Q: The target is glutaredoxin from a Cryomorphaceae bacterium, and the starting binder is an antibody Fv with a heavy chain (HC) and a light chain (LC), each numbered sequentially.

Target sequence: MEVIVYSKPACGYCVMAKNLLNSKGIEFEEKYLDNPTAIKEFIAENPTKRTMPQIWIDGEHVGGYKELKAKLS

Starting HC and LC sequences: VH: QVQLVQSGAEVKKPGSSVKVSCKASGYTFTDSFINWVRQAPGQGLEWIGQIIPLYGTTNYNAKFQGRVTITVDKSTTTAYMELSSLRSEDTAVYFCAGTKGLDDPGLFEYWGQGTTVTVSS VL: DIQMTQSPSSLSASVGDRVTITCKASQDILDDLAWYQQKPGKAPKFLIYYASSLAWGVPDRFSGSGSGTDFTLTISSLQPEDFATYFCQQTFMPPWTFGQGTKLEIK

Computed backbone of the complex, before any changes:
């Protein structure tokens, strides 16, 4: 299982998503968007994905925390 | 109604510590950010740090890293900010502040009444 | 860190005047800007978020505009209760930083 989590600083749902993955023993790669350029580049590549976190599992877009929680239940 | 009620004024000597409390009511305490902001006399506002009560996750302004500790007691819905190694330039009014939910960590919709901390010899 | 610079630092105006306060960010913050009103001895009062959205209970004589780096708070017809200090704040990323304030005084 390959999990990628896009996150940003001071993001409450990012904390919840990472905690959920850790509680299930699921390893993930975090792509941490910590500056304006990184955020703008992400939005340019993903114009409908303005909120954080944004999560991919095995190359498929899952969405944010709520979608991850539903998928892992 | 959302309320943030802070502890009373403190007078401290240089080198000591202060711990300010912020009692929250009227919303879900655990799924929010509690922030601390200070204002020196006649000066602007300076963010100190924040905590997510549910997980105890903190984020501090680098200026205060190593001197500040923010904690919560979920059973009393109270946040605490402790600042150590006090200096005269730490003289300020200290506010707790925040908003409901986790969507807007930097948004300060609700404010405590402020706690005056005076550091003098 | 993102620096927020307000202008003017102070201004005098009369009841009924239109007042404009500006705020400049040191880098692009999209529309992630808030405005606060503060009276002496009081906590700041939340006025505007996302550059232009009015907080609950704020009179519609207050308005905000701008995006990117340049932002404006406007009071369309100044009332006696509006004499205060106004702060902008970026809400884009930590550390959360504020402008130095604009003191609005009665003329």
């Amino acid at each position: 299982m390959e999990v990628i989590v896009y996150s940003k600083p001071a993001c409450g749902y990012c904390v919840m998503a990472k905690n959920l993955l850790n509680s299930k023993g699921i390893e993930f790669e975090e792509k941490y968007l910590d500056n304006p350029t990184a955020i703008k580049e992400f939005i340019a590549e993903n114009p409908t994905k303005r909120t954080m976190p944004q999560i991919w599992i095995d190359g498929e877009h899952v969405g944010g925390y709520k979608e991850l929680k539903a998928k892992l239940s | 109604q959302v309320q943030l009620v802070q502890s009373g004024a403190e007078v401290k000597k240089p080198g000591s510590s202060v711990k300010v409390s912020c009692k929250a009511s009227g919303y879900t305490f655990t799924d929010s950010f509690i922030n601390w902001v200070r204002q020196a006399p006649g000066q602007g506002l300076e963010w100190i740090g924040q905590i997510i009560p549910l997980y105890g996750t903190t984020n501090y302004n680098a200026k205060f890293q190593g001197r500040v500790t923010i904690t919560v007691d979920k059973s009393t819905t109270t946040a605490y900010m402790e600042l150590s190694s006090l200096r005269s330039e730490d003289t300020a009014v200290y506010f707790c502040a925040g908003t409901k939910g986790l969507d807007d960590p930097g948004l300060f919709e609700y404010w405590g009444q402020g706690t005056t901390v005076t550091v003098s010899s | 860190d993102i620096q927020m610079t307000q202008s003017p630092s102070s201004l005098s105006a009369s009841v009924g005047d239109r007042v404009t306060i500006t705020c400049k960010a040191s880098q692009d913050i999209l529309d992630d800007l808030a405005w606060y009103q503060q009276k002496p001895g009081k906590a700041p009062k939340f006025l505007i978020y996302y550059a232009s959205s009015l907080a609950w209970g704020v009179p519609d004589r207050f308005s905000g505009s701008g995006s990117g780096t340049d932002f404006t708070l406007t009071i369309s017809s100044l009332q006696p209760e509006d004499f205060a200090t106004y702060f902008c704040q970026q809400t884009f990323m930590p550390p959360w930083t504020f402008g130095q304030g604009t003191k609005l005084e009665i003329k």

Everything here, structures and binding effects alike, is computed; nothing has been measured. Take LC F92I first, in CDR-L3. Is this mutant a stronger binder than the reference, which for now is the starting design?

A: Yes, it is predicted to be stronger, so F92I becomes part of the reference. F92 rests against P36 and I39 on the target, and I92 keeps both contacts. Isoleucine gives up the aromatic ring but stays greasy, which plausibly lets it hold this apolar spot. Elsewhere, HC F33 gains contact with target A10, and HC L102 and D103 both reach target Y13. Those additions may contribute as much as the change itself.

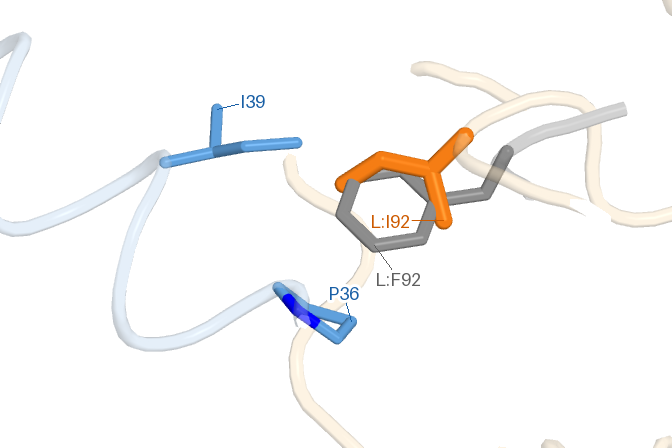
LC F92I beside target P36 and I39, with the old side chain in gray, the new one in orange and the target residues in blue. Only one of the repeated predictions is pictured each time, with dashes for its possible hydrogen bonds; the text goes by what most predictions agree on, which may be fewer bonds.

Q: Next is HC Y55I, in CDR-H2, where Y55 lies against V15, M16 and N19 on a target helix. Is the target bound less tightly after this change?

A: No, more tightly, according to the prediction, and Y55I is carried forward. The contacts alone don't explain it: I55 keeps V15 but loses M16 and N19, and HC F33 no longer touches target G12. One possible reading is that a compact, apolar side chain suits V15 better than a large one carrying a polar hydroxyl.

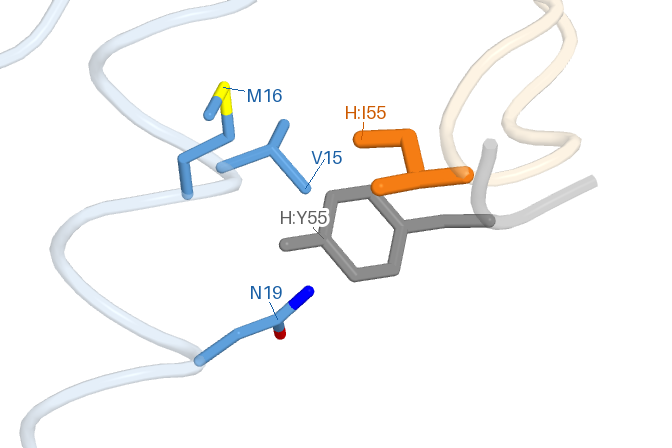
HC Y55I beside target V15, M16 and N19.

Q: Now LC M93H, also in CDR-L3. M93 sits against target D34, N35 and P36. What happens to binding in this mutant?

A: It likely goes down, and by a large margin, so M93 stays in the reference. The model can't place H93 reliably, which means its new contacts can't be read. Methionine is flexible and greasy while histidine is more polar, so a poorer match to the apolar part of this surface is a reasonable inference.

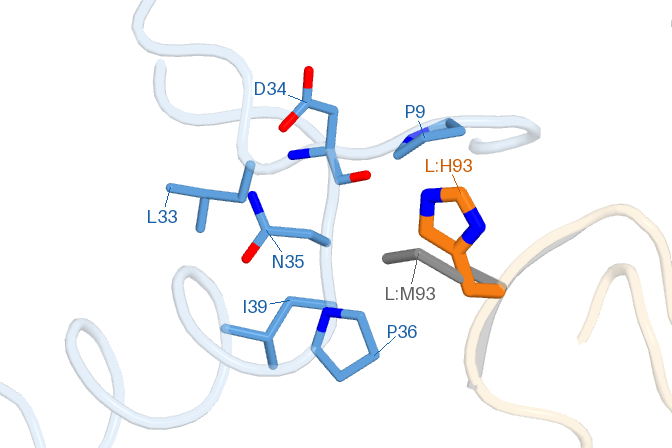
LC M93H, laid onto the earlier design's pose, near target P9, L33, D34, N35, P36 and I39.

Q: The next mutant makes two changes in CDR-L3 together: LC I92F, which restores the original residue, and LC M93F. Does the pair compromise binding relative to the reference?

A: No, it's a predicted improvement, and both changes are kept. I92 touches only P36 in the reference, whereas F92 covers P36, I39 and K40. F93 keeps D34, N35 and P36 and adds P9 and I39. LC Q27 now hydrogen-bonds to K40, as does the backbone of LC D28, although D28 gives up its salt bridge to that lysine. Broad aromatic surfaces probably help cover this patch, but the result can't be divided between the two changes.

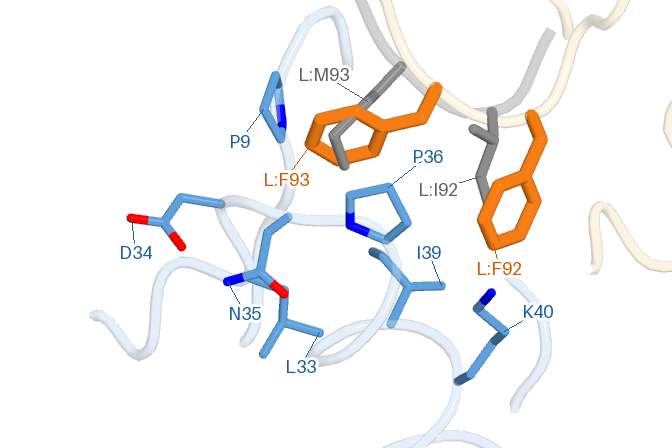
LC I92F and M93F near target P9, L33, D34, N35, P36, I39 and K40.

Q: What if both phenylalanines become methionine, LC F92M with F93M? Is that mutant a stronger binder than the reference?

A: No, it is predicted to be far weaker, and the reference keeps both phenylalanines. M92 loses K40, and M93 loses P9 and I39. The hydrogen bonds from Q27 and the D28 backbone to K40 disappear too. D28 regains its salt bridge with K40, yet that evidently doesn't compensate. Methionine is greasy but lacks a flat ring, which may be why the pair covers less. Again, neither change can be blamed alone.

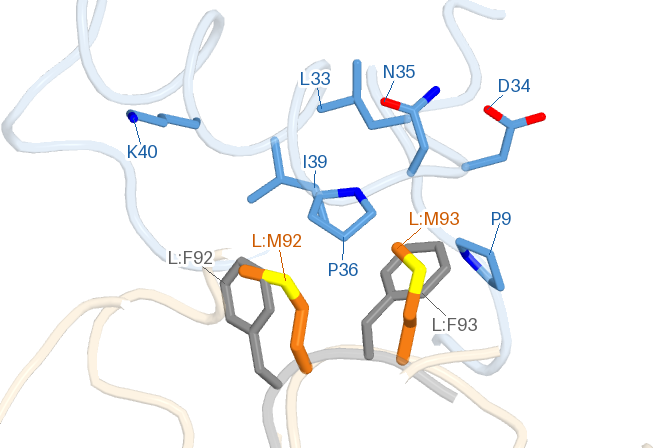
LC F92M and F93M near target P9, L33, D34, N35, P36, I39 and K40.

Q: Position 93 can be tested by itself with LC F93L. Is the target bound less tightly after this change?

A: Yes, far less tightly in the prediction, so F93 stays. L93 still meets P9 and D34 but loses N35, P36 and I39. Its neighbor F92 also lets go of K40, and the hydrogen bonds to that lysine from Q27 and the D28 backbone are lost. Leucine is just as greasy but smaller, so the likely shortfall is in reach and aromatic surface rather than polarity.

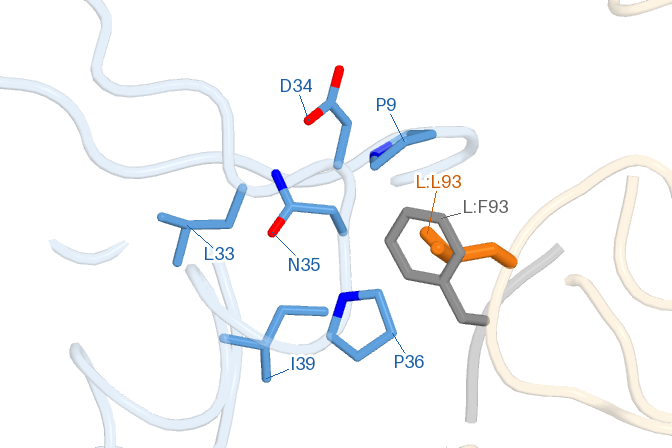
LC F93L near target P9, L33, D34, N35, P36 and I39.

Q: Moving to CDR-H3, HC P105 rests on target A10. What happens to binding in the P105I mutant?

A: It likely goes down, so P105 is retained. The contacts don't say why: I105 still touches A10, while HC L102 gains M16, HC D103 gains Y13 and LC L30 gains R50. A longer contact list is clearly no guarantee of a better predicted binder.

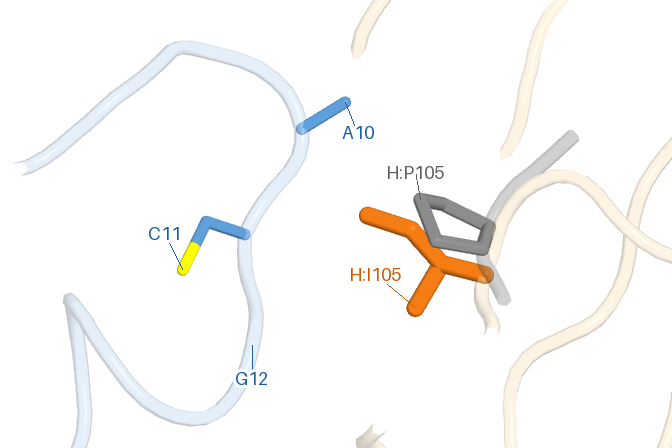
HC P105I near target A10, C11 and G12.

Q: Back to position 92, this time alone: LC F92L. Does it compromise binding relative to the reference?

A: Yes, it is expected to compromise it badly, and F92 remains. L92 holds on to P36 but loses I39 and K40. New contacts appear, from LC L30 to K40 and as a salt bridge from LC D31 to R50, without rescuing the prediction. The smaller, non-aromatic side chain probably leaves too much of the patch uncovered. Isoleucine did well here earlier, but with M93 as its neighbor, so the two results come from different settings.

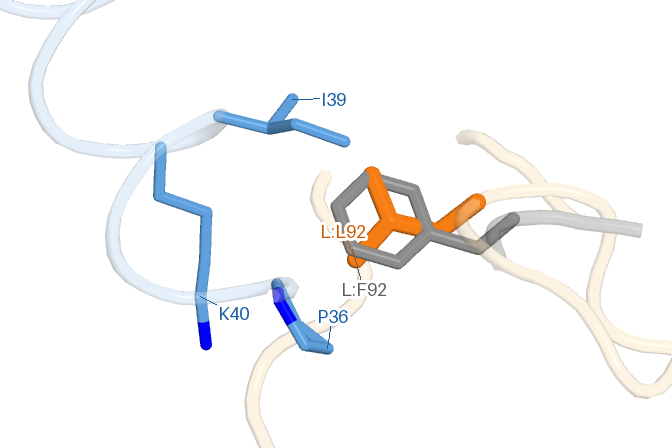
LC F92L beside target P36, I39 and K40.

Q: In CDR-L1, LC Q27 touches P36 and hydrogen-bonds to K40. Is the Q27L mutant a stronger binder than the reference?

A: No, the two are predicted to be about equivalent, and Q27 stays in the reference. L27 keeps P36 but, having no polar group, can't hydrogen-bond to K40. The D28 backbone bond to K40 goes as well, while the D28 side chain forms a salt bridge with that same lysine. One polar link to K40 may be standing in for the others.

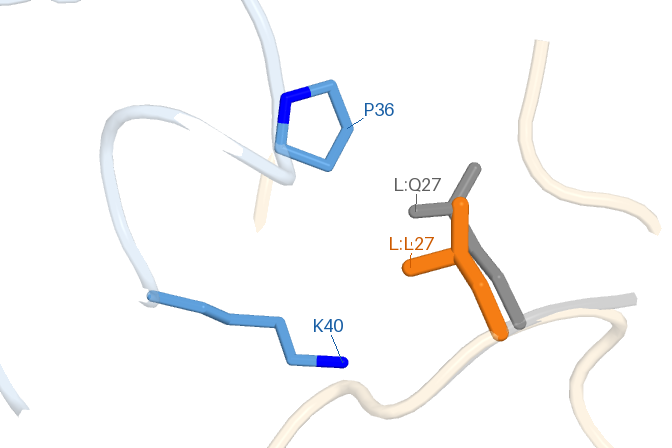
LC Q27L beside target P36 and K40.

Q: LC D31, also in CDR-L1, makes only marginal contact with target R50. Is the target bound less tightly after D31Y?

A: Yes, far less tightly by prediction, and D31 stays. This happens even though Y31 lies against R50 and hydrogen-bonds to it. A plausible reason is charge: aspartate is negative and suits a nearby arginine, while tyrosine is neutral. The visible contacts alone would have suggested the opposite result.

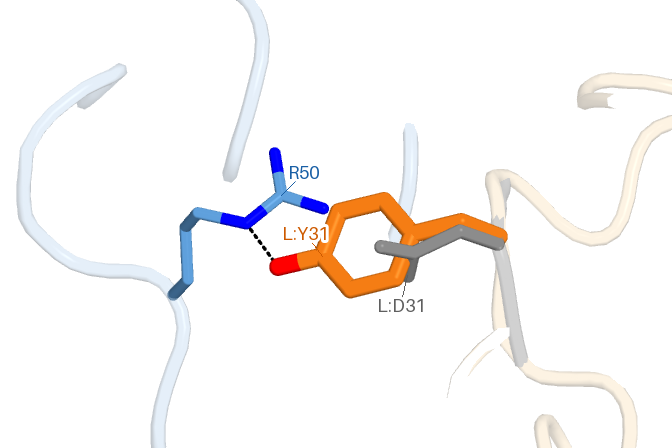
LC D31Y beside target R50.

Q: Consider a double mutant: HC F33S in CDR-H1 with LC Q27L. F33 only grazes A10 and G12. What happens to binding?

A: It likely stays about where it is, so neither change is adopted. S33 has no lasting contact with the target, and L27 again keeps P36 while losing the hydrogen bond to K40. The D28 backbone bond to K40 is lost, and HC D103 gains Y13. Since F33 contributes little contact to begin with, its loss may simply cost little, though the pairing prevents a firm verdict.

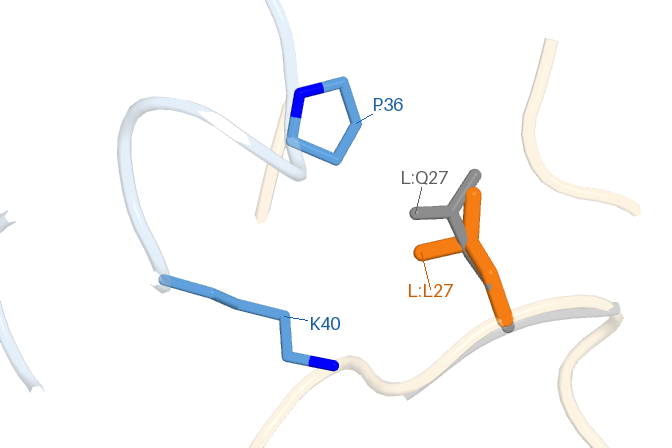
The LC Q27L change of the double mutant, beside target P36 and K40.

Q: HC Q50, in CDR-H2, has a slight contact with target A10. Does Q50V compromise binding relative to the reference?

A: Yes, severely, in the prediction, and Q50 is kept. V50 loses the small contact with A10, but HC N59 picks that residue up, and LC D31 and D32 both form salt bridges with R50. Nothing in these contacts accounts for so large a drop, so the cause remains open.

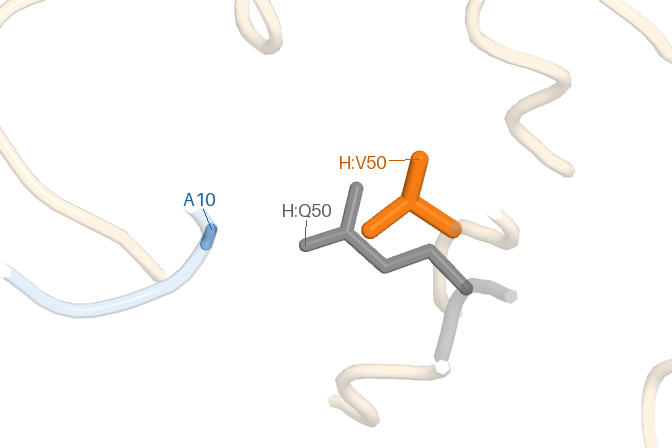
HC Q50V near target A10.

Q: Position 93 again, now with a positive charge: LC F93K. Is this mutant a stronger binder than the reference?

A: No, it is predicted to be far weaker, and F93 stays. K93 touches only P9, giving up D34, N35, P36 and I39. Despite its charge, it makes no contact with the acidic D34. Q27 loses both its contact with P36 and its hydrogen bond to K40, and the D28 salt bridge to K40 doesn't make up for this. A charged, flexible chain is likely a poor substitute for an aromatic ring here.

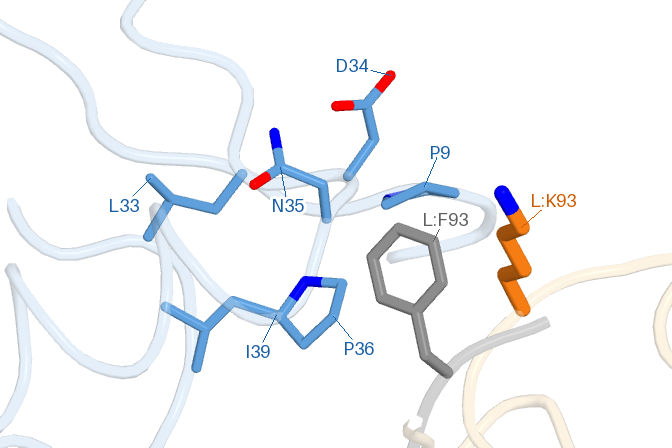
LC F93K near target P9, L33, D34, N35, P36 and I39.

Q: What about a neutral polar side chain, LC F93Q? Is the target bound less tightly?

A: Yes, far less tightly, the model predicts, so the reference is unchanged. Q93 has no dependable position in the model, so its contacts can't be compared with those of F93. Removing the charge doesn't rescue a polar residue here, which fits a preference for greasy, aromatic surface.

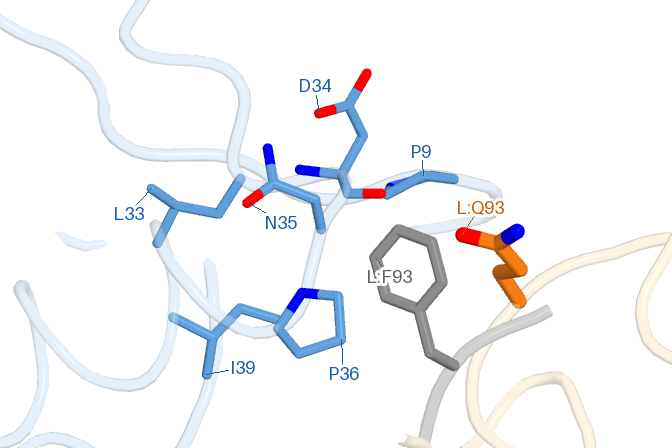
LC F93Q near target P9, L33, D34, N35, P36 and I39.

Q: In CDR-H2, HC I52 brushes target G12. What happens to binding in the I52P mutant?

A: It likely goes down, and I52 is retained. P52 makes no lasting contact with the target, and nearby HC L54 loses M16, although HC D103 gains Y13. The lost apolar contact around M16 may be part of the reason.

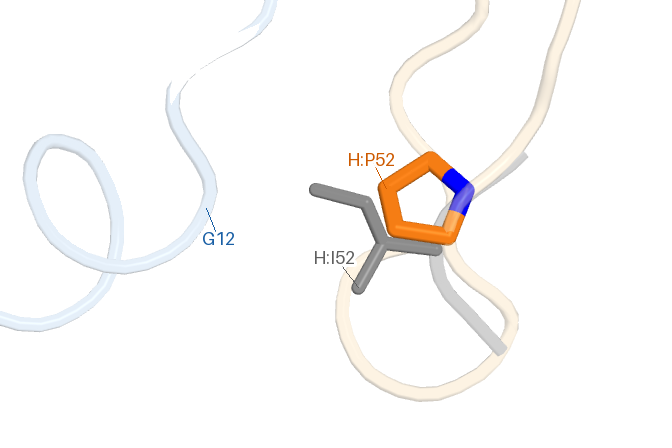
HC I52P near target G12.

Q: And a very small side chain at position 93, LC F93S? Does it compromise binding relative to the reference?

A: Yes, it is predicted to compromise it badly, and F93 stays. S93 can't be placed with confidence either. Serine is both small and polar, so it probably can't replace the surface that F93 lays over P9, D34, N35, P36 and I39.

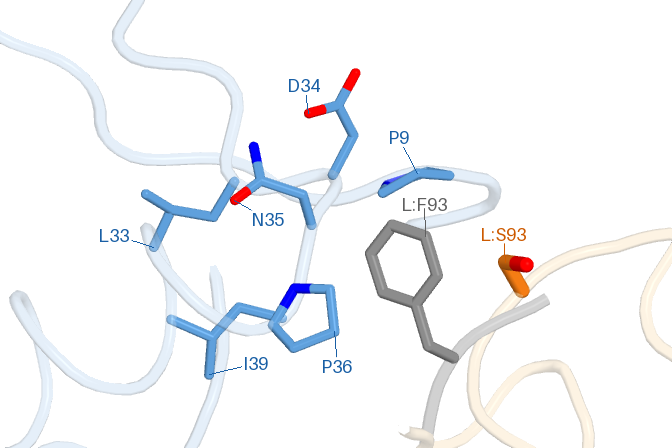
LC F93S near target P9, L33, D34, N35, P36 and I39.

Q: Which design comes out best overall?

A: The reference as it stands after the paired I92F and M93F changes. Compared with the start, it carries HC Y55I and LC M93F, with position 92 back to its original phenylalanine. It is predicted to bind far better than the starting design.

Best design, HC and LC sequences: VH: QVQLVQSGAEVKKPGSSVKVSCKASGYTFTDSFINWVRQAPGQGLEWIGQIIPLIGTTNYNAKFQGRVTITVDKSTTTAYMELSSLRSEDTAVYFCAGTKGLDDPGLFEYWGQGTTVTVSS VL: DIQMTQSPSSLSASVGDRVTITCKASQDILDDLAWYQQKPGKAPKFLIYYASSLAWGVPDRFSGSGSGTDFTLTISSLQPEDFATYFCQQTFFPPWTFGQGTKLEIK

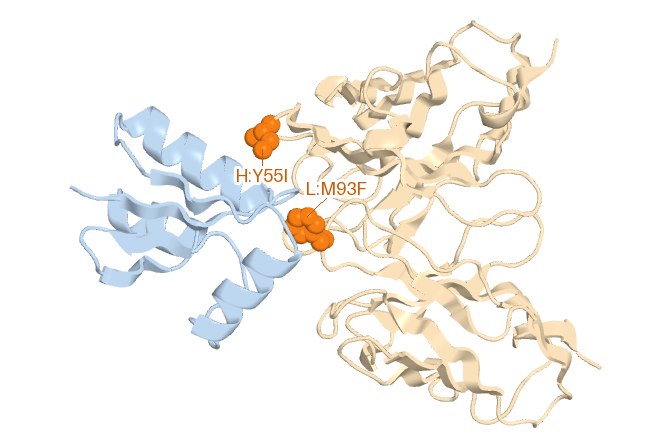
The whole final complex, with the target in pale blue, the binder in pale orange and the side chains that differ from the start as orange spheres.

Q: So what does this target want from a binder?

A: The predictions favor a broad aromatic surface from CDR-L3 over P36 and its surroundings. LC 93 is the clearest case: phenylalanine is preferred, and leucine, lysine, glutamine and serine each fall far behind it. LC 92 also favors phenylalanine when F93 is present, with leucine far worse; isoleucine helped only beside M93, and methionine was tried only as part of a pair.

Around K40, LC Q27 can become leucine at little predicted cost, so its hydrogen bond seems dispensable. A D28 salt bridge to K40 is no sign of success, since it appears in several much weaker mutants. Near R50, keep the acidic D31 rather than tyrosine.

On the heavy chain, a compact apolar residue at 55 suits V15, L102 covers G12 and Y13, and L54 meets M16. Keep P105 against A10, and keep I52 rather than proline. Q50 should also stay, though the contacts don't show why valine fails. F33 looks tolerant, but its only test was in a pair. Above all, avoid small, polar or charged side chains at LC 93, and don't judge a change by the number of contacts it gains.